The starting design is a 65-residue helical minibinder set against ribosomal large subunit pseudouridine synthase B from Flavobacteriales.

Target: MQRSNSNRSGKKPTSNSKFKRESKPPRKTAAPKKAAPAPKSNPDEIRLNRYIANSGICSRRDADIYIRSGNVKVNGEVITEMGYKVKPGDIVNFDGTEVSPEKKEYYLINKPKNFTTSGDDSANSRNVMELLKGVTRAKLQPVGRMDKNTTGLLLLTNDSDMILKFSKPQPKATKIYQVSLDRNLKYEDLESIAKGITLEGHRINVDEISYIENQPKTEIGIQLRTANVKVVRALFEALKYDVLKVDRVSFAGLTKKNLPRGFFRPLTEQEIINLKNI

Starting binder: MSKLFILFLKLLEKLYKKGQKKLAILYFKQAKEYIKFFDSEEEFEETFFAPLIKNYLNDDYYKKF

Backbone model:
Amino acid sequence: MQRSNSNRSGKKPTSNSKFKRESKPPRKTAAPKKAAPAPKSNPDEIRLNRYIANSGICSRRDADIYIRSGNVKVNGEVITEMGYKVKPGDIVNFDGTEVSPEKKEYYLINKPKNFTTSGDDSANSRNVMELLKGVTRAKLQPVGRMDKNTTGLLLLTNDSDMILKFSKPQPKATKIYQVSLDRNLKYEDLESIAKGITLEGHRINVDEISYIENQPKTEIGIQLRTANVKVVRALFEALKYDVLKVDRVSFAGLTKKNLPRGFFRPLTEQEIINLKNI
Amino acid sequence: MSKLFILFLKLLEKLYKKGQKKLAILYFKQAKEYIKFFDSEEEFEETFFAPLIKNYLNDDYYKKF
Repeated sequence: MQRSNSNRSGKKPTSNSKFKRESKPPRKTAAPKKAAPAPKSNPDEIRLNRYIANSGICSRRDADIYIRSGNVKVNGEVITEMGYKVKPGDIVNFDGTEVSPEKKEYYLINKPKNFTTSGDDSANSRNVMELLKGVTRAKLQPVGRMDKNTTGLLLLTNDSDMILKFSKPQPKATKIYQVSLDRNLKYEDLESIAKGITLEGHRINVDEISYIENQPKTEIGIQLRTANVKVVRALFEALKYDVLKVDRVSFAGLTKKNLPRGFFRPLTEQEIINLKNI
Repeated sequence: MSKLFILFLKLLEKLYKKGQKKLAILYFKQAKEYIKFFDSEEEFEETFFAPLIKNYLNDDYYKKF
């Protein structure tokens, strides 16, 4: 069994480091007396439209509409100002009901076959969110898309920043798939994928592709950074292979350890920190 | 009871013995709710217990090849 030699690069360019200070922390020195805080700092203030959207009621775009329409009160006063910032201690009302940002929740599911992320409830598929019914009141959404025939690790969260972050390829967030083909992958075809294949005018780079030890050459391990699982299928289909199964075995360092097919668990605090630092 | 369901129970027992008591309880509760989603025990078993249950008893399955 022969591995391609083309994948020897040890250093890949990374995006610019995130060590640029995004926060200009206000002084940590609070006033000595516990007088009413008048915080004006950026970390403690959130725009009203984001505050409303983070409460799980609507999208940010819809929140803008509701604010302009006079449906939102802060501390009893109707606020229609775009860009209004909510301070700690403010009471925000939407149509007479007090609202607040939801606690961020993170779940990892080992997605079974025949469940989708799209919300399309066809006769032969169900939404993956049905598996979490009754577990949480949070309005969880999948991080990325997985069709009914793709299985394996899927992150579910109400953290919109994380959903947006992983909706695009991340240089430091790799995914590993096991792909099952209709026939043995020829070595020259494995080598072609390793060097990069152009699909629809775009070159697709993989970090690594190899046969799986102690399994037929129909079983392929592939590591890449694309946000779209369809790219994984397209690589092999462009070379005239039928893809019988795609299983995501790793997502950004998360694994299937102690996570059976079809089951889900909350992320640990360390896993959340790791994902945010990518 | 099918052989696949017995393997599931053994997986939960392994988790319990590994000190993963909360996970074992969580997954048992989930399995009880999942039975309500399926028209038959065979469909449930094919969805959750078909051949991949072996793959996560061993962390090394997901290692690069």

Residues named here belong to the binder up to position 65, and to the target above 100. The binder gathers around the target's K256 to R265 stretch, with F8, Y27, Q30, A31, Y34 and F48 touching F263, while its tail reaches toward Q178, E208 and V249. All structures, and all judgements of whether binding rises, falls or holds, are computed rather than measured. Each variant is made from, and compared with, the best design so far, called the baseline.

## Positions 27, 48, 56 and 61

Q: How do Y27->M, F48->S, Y56->L and Y61->N together affect the bound state?

A: It is predicted to be destabilised, and no reliable pose emerges. In the baseline, Y27, F48 and Y56 cover much of the stretch around P260 and F263, while Y61 hydrogen-bonds to Q178. Removing all these rings probably costs packing, though no single swap can be blamed.

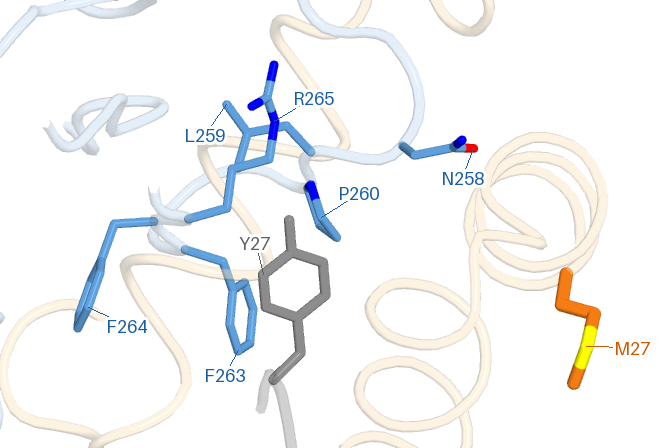
Y27->M on the earlier pose near P260 and F263, with the old side chain gray, the new one orange and target residues blue. The close-ups each come from a single predicted structure, whose polar contacts are dashed; only those that persist from model to model count as bonds in the text.

## Position 27

Q: Gain, loss or no change from Y27->Q alone?

A: A predicted loss, with the binder's placement uncertain. On helix 2, Y27 hydrogen-bonds to the N258 backbone and rests against L259, P260, F263 and R265. Glutamine can form hydrogen bonds too, but probably cannot replace that broad ring.

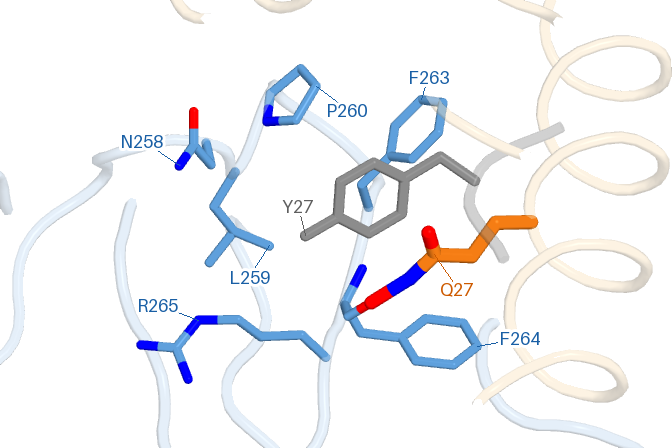
Y27->Q beside N258, P260, F263 and R265.

## Positions 26, 37 and 38

Q: Is the variant with L26->F, F37->Y and F38->W predicted to bind more strongly?

A: No, it appears to bind more weakly, and cannot be placed with confidence. The original residues touch R265, R126 and F115, respectively. Each replacement is larger, so crowding is a possible cause.

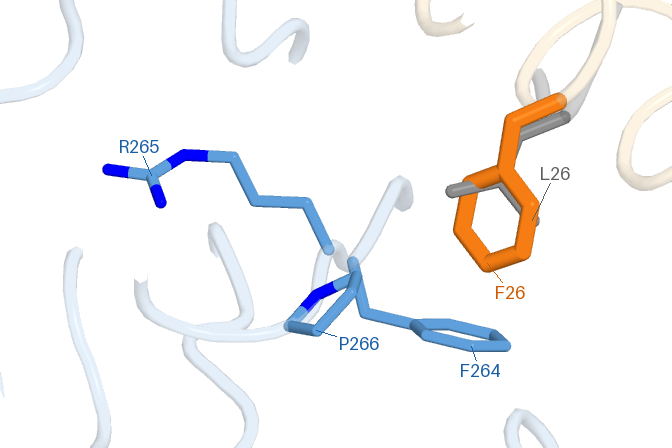
L26->F beside F264, R265 and P266.

## Positions 8, 23, 26 and 59

Q: Will the target be bound less tightly after F8->L, L23->V, L26->M and D59->E?

A: Yes, less tightly by prediction, with no dependable pose. F8 meets F263, both leucines lean on R265, and D59 forms a salt bridge with K257. The swaps are conservative, but together they may spoil the fit.

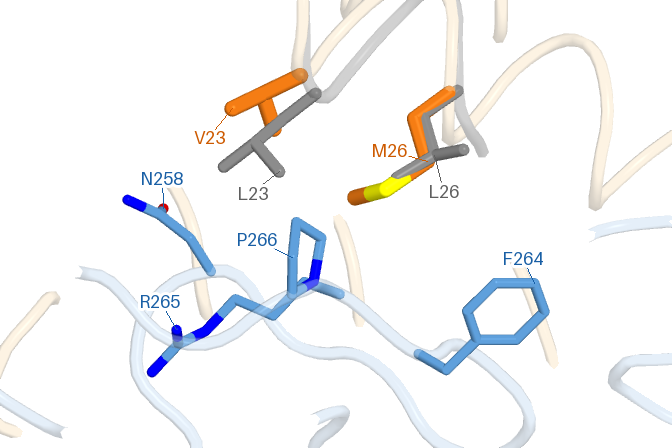
L26->M and L23->V near N258 and R265.

## Position 48

Q: Is binding lost with F48->I?

A: No, it is predicted to be preserved. F48, on helix 3, touches G262 and F263, whereas isoleucine touches P112 and F263. Elsewhere, P51 meets R261 and D59 loses its packing against K257. A sizeable nonpolar side chain seems sufficient here, but with no clear gain the baseline keeps F48.

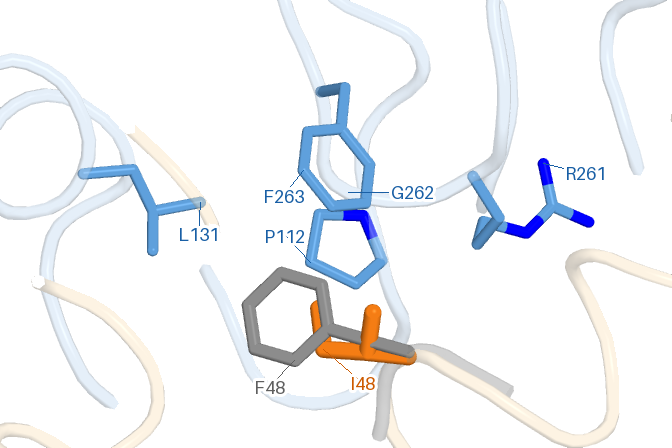
F48->I among P112, G262 and F263.

## Positions 8, 30, 34 and 48

Q: Are F8->V, Q30->Y, Y34->L and F48->A predicted to strengthen or weaken binding?

A: They are predicted to weaken it, leaving the pose unresolved. All the original residues touch F263, and Q30 and Y34 hydrogen-bond to the backbone on either side of it. Reshaping so much of its surroundings may be the trouble, although the individual effects cannot be separated.

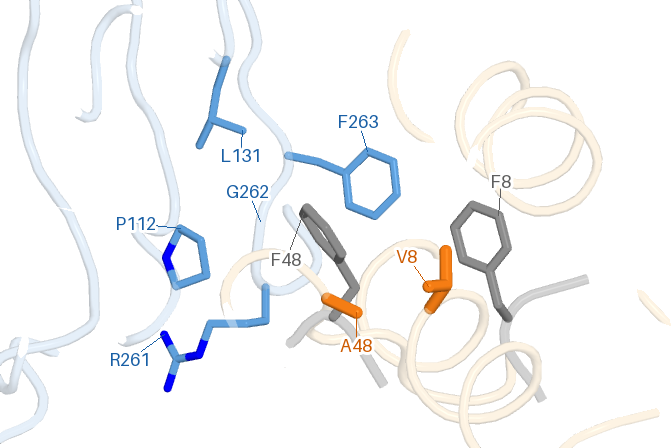
F48->A and F8->V on the earlier pose, near P112, G262 and F263.

## Position 23

Q: How would you characterise the impact of L23->Q on the bound state?

A: The modelled bound state is destabilised, with no trustworthy placement. L23, on helix 2, lies against R265. Arginine has a hydrocarbon stem beneath its charged tip, which leucine may cover better than polar glutamine does.

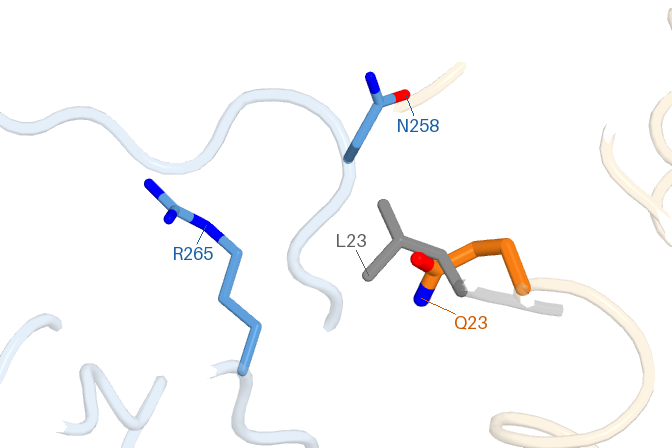
L23->Q beside N258 and R265.

## Positions 27, 30 and 31

Q: Gain, loss or no change from Y27->Q, Q30->E and A31->Y?

A: A computed loss, and the pose is uncertain. All these helix 2 positions face F263. Y27->Q is already unfavourable alone, so this variant says little about the other swaps, except that they do not rescue it.

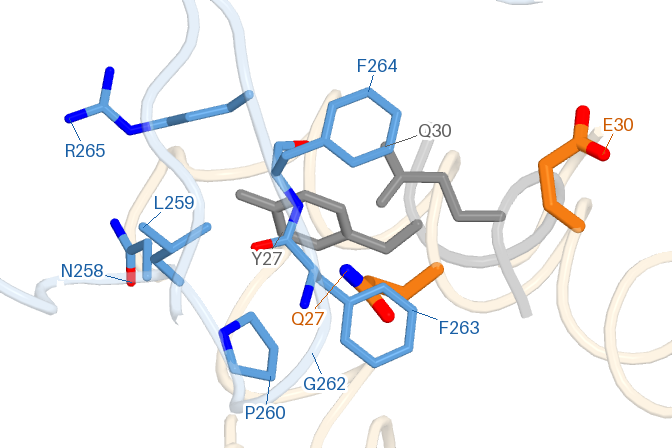
Y27->Q and Q30->E on the earlier pose, near N258, F263 and F264.

## Position 30

Q: Is the Q30->E variant predicted to bind more strongly?

A: No, it appears weaker, with no convincing pose. Q30 sits against F263 and F264 and hydrogen-bonds to the F264 backbone. Glutamate has nearly the same shape, so the likely problem is its charge or its inability to donate a hydrogen bond.

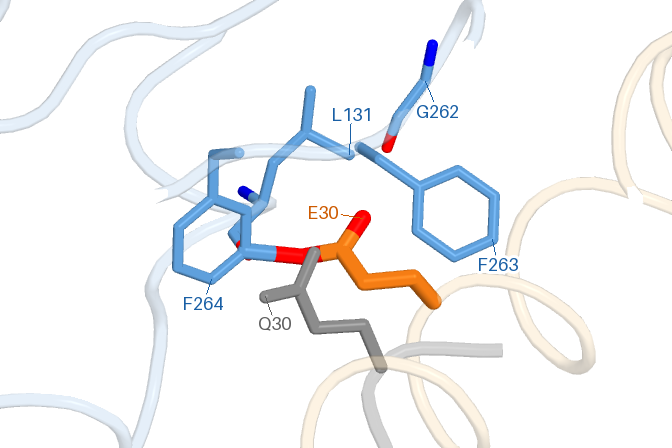
Q30->E beside F263 and F264.

## Positions 11, 51, 55 and 64

Q: Will the target be bound less tightly after L11->F, P51->D, N55->D and K64->F?

A: No, it is predicted to be bound far more tightly, and this variant becomes the baseline. On helix 1, F11 keeps leucine's contact with P260 and adds N258. In the tail, position 64 trades a salt bridge with E208 for packing on I176, Q178, I212, G221 and V249, a largely nonpolar patch suited to a ring.

Positions 51 and 55 previously make no steady contact. D51 now forms a salt bridge with R261, despite lying near the like-charged D247, while D55 only grazes the target. The added packing and charge pairing plausibly outweigh the losses, including K18's hydrogen bond to N258, but the credit belongs to the whole set.

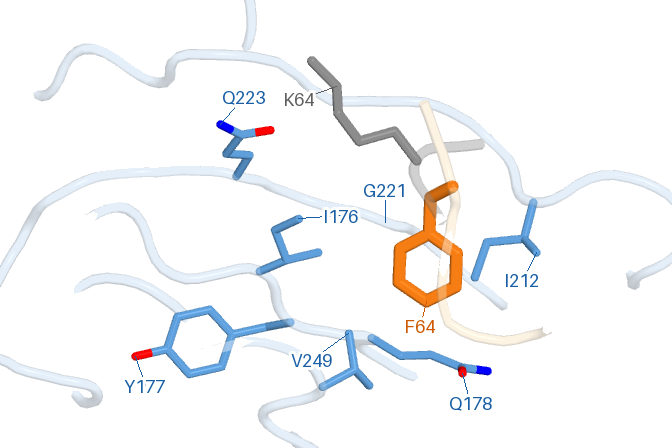
K64->F among I176, Q178, I212, G221 and V249.

## Positions 31, 37 and 65

Q: Is binding lost with A31->L, F37->L and F65->R?

A: No, predicted binding improves, and all three swaps are carried forward. L31 offers F263 more nonpolar surface than alanine does. L37 drops a contact with E130 but keeps the backbone hydrogen bond to R126. R65 gives up phenylalanine's broad packing around I176 and G221, making a backbone hydrogen bond to S210 instead. Elsewhere, F8 reaches P260 and K54 hydrogen-bonds to Q178. With such mixed changes, the source of the gain is unclear.

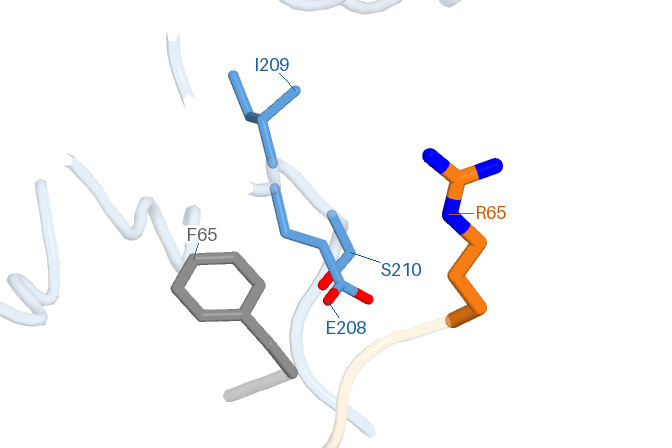
F65->R near E208, I209 and S210, with the old binder laid onto the new pose.

## Positions 50, 62, 64 and 65

Q: Are A50->P, Y62->W, F64->Q and R65->F predicted to strengthen or weaken binding?

A: They are predicted to weaken it, so the baseline stands. Position 50 has little contact either way. W62 keeps V249 and adds Q178, but leaves I176, I212 and G221. Q64 merely brushes E213, where F64 rests on E208, S210 and G221. F65 takes up I176 and G221 but lacks the hydrogen bond to S210. A poorer overall fit of the tail is a reasonable inference.

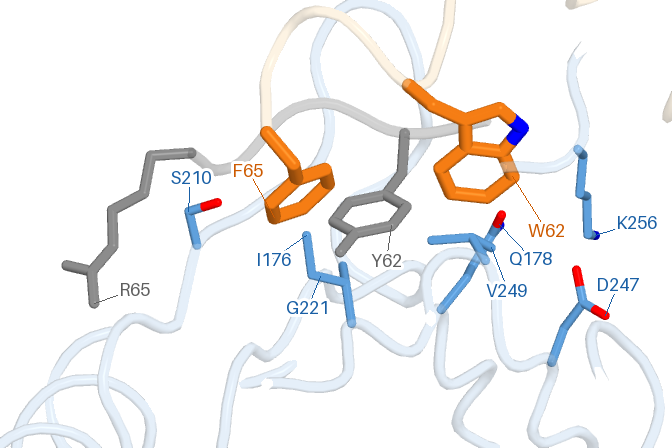
Y62->W and R65->F near I176, Q178, G221 and V249, with the old binder laid onto the new pose.

## Position 55

Q: What does D55->W do to the bound state?

A: It is predicted to stabilise it, and W55 joins the baseline. This helix 4 position exchanges a salt bridge with K256 for packing along N258, L259 and P260, while K54 loses its hydrogen bond to Q178. A broad ring lying on this loop seems worth more than the charge pair, perhaps because water competes with salt bridges at a surface.

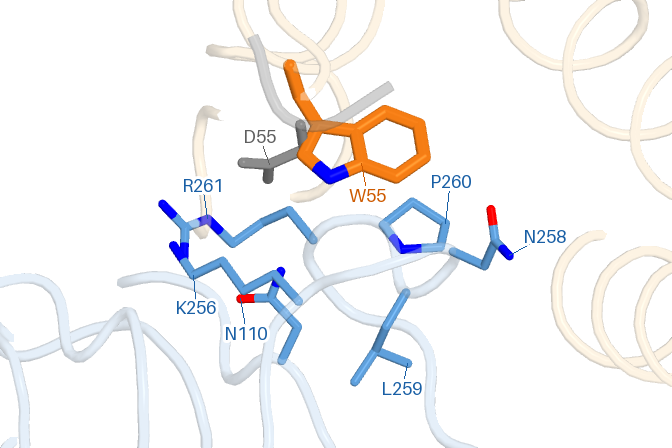
D55->W beside K256, N258, L259 and P260.

## Position 34

Q: Gain, loss or no change from Y34->N?

A: A predicted gain, making this the new baseline. Y34, on helix 2, touches L131 and F263 and hydrogen-bonds to the G262 backbone, whereas N34 hardly reaches any of them. Those lost contacts do not explain the gain. F48, however, shifts from L131 to P112 and F263, so the smaller residue may let it settle better.

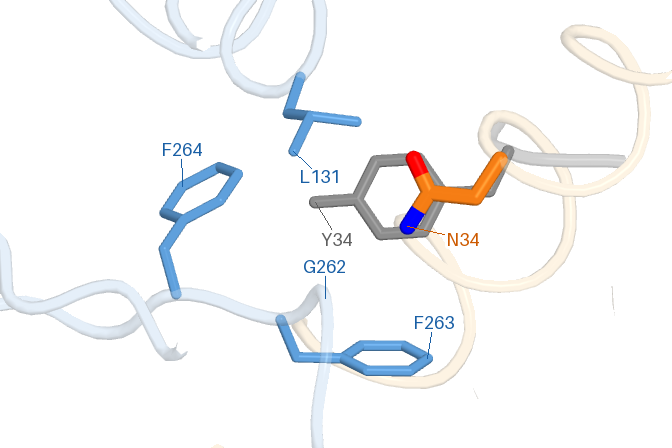
Y34->N beside L131, G262 and F263.

## Position 8

Q: Is the F8->Y variant predicted to bind more strongly?

A: No, it appears to bind far more weakly. Both rings touch P260 and F263 from helix 1, but W55 now loses its packing on N258 and L259 and a hydrogen bond to the K256 backbone. New polar contacts from N34 and D51 do not compensate. The added hydroxyl may fit poorly in this nonpolar cluster and disturb its neighbours.

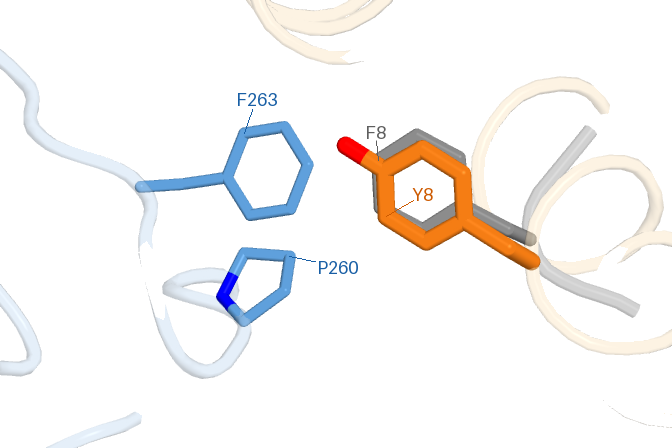
F8->Y beside P260 and F263.

## Positions 20, 27, 31 and 37

Q: Will the target be bound less tightly after Q20->R, Y27->Q, L31->M and L37->M?

A: Yes, far less tightly by prediction. R20 loses glutamine's hydrogen bond to N258. Q27 retains only F263, giving up the hydrogen bond to the N258 backbone and the packing on N258, L259, P260 and R265. M31 still meets F263, and M37 adds F115 and L131. Y27->Q is the leading suspect, given its earlier result alone, though the others may contribute.

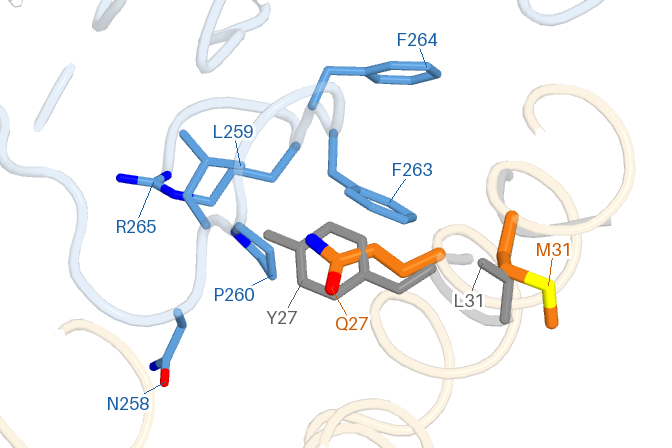
Y27->Q and L31->M near N258, P260, F263 and R265.

## Positions 31, 47 and 62

Q: Is binding lost with L31->K, T47->L and Y62->G?

A: Yes, predicted binding declines sharply. K31 still touches F263 but brings a charge to a nonpolar cluster. Position 47 moves from P112 to K113, and G62 has no side chain to replace tyrosine's packing on Q178 and V249. F8, F48 and W55 also lose contacts, suggesting a wider loosening that cannot be assigned to one swap.

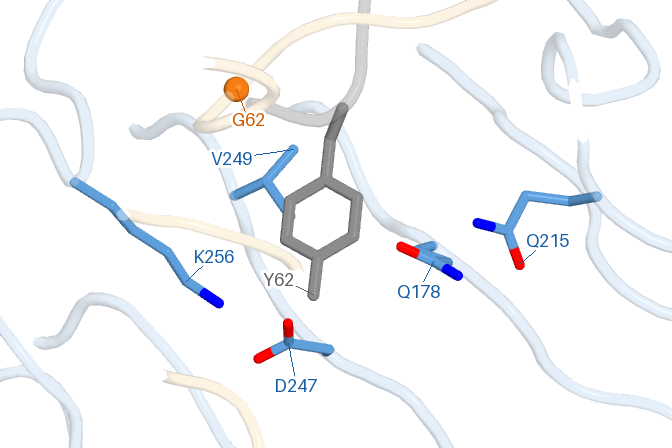
Y62->G near Q178 and V249.

## What this target wants

The best design is the baseline reached with Y34->N. It also carries F11, L31, L37, D51, W55, F64 and R65, has a confidently modelled interface, and is predicted to bind far better than the start.

Final binder: MSKLFILFLKFLEKLYKKGQKKLAILYFKQLKENIKLFDSEEEFEETFFADLIKWYLNDDYYKFR

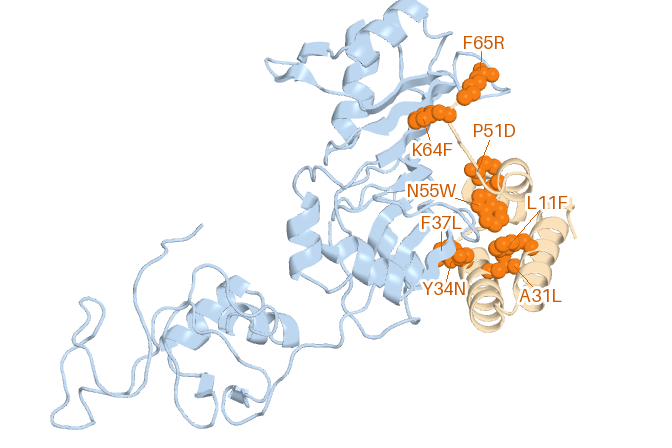
The final complex, with the target pale blue, the binder pale orange and side chains that differ from the start as orange spheres.

The predictions favour nonpolar cover for the target's P260 and F263, with hydrogen bonds to the nearby backbone. The clearest evidence, from single swaps, supports phenylalanine at binder position 8, leucine at 23, tyrosine at 27, neutral glutamine at 30 and tryptophan at 55. Position 48 accepts phenylalanine or isoleucine, and 34 prefers the smaller asparagine to tyrosine despite making less contact.

F11 on P260, L31 on F263, D51 paired with R261, and a tail with F64 on the I176 patch and R65 hydrogen-bonding to the target backbone are supported only in combination. Y62 on V249 is probably worth keeping too.

The predictions argue against a hydroxyl at 8, glutamine at 23 or 27, and a negative charge at 30. Less certainly, they discourage putting a charge beside F263 at 31 or stripping the rings from 62 and 64.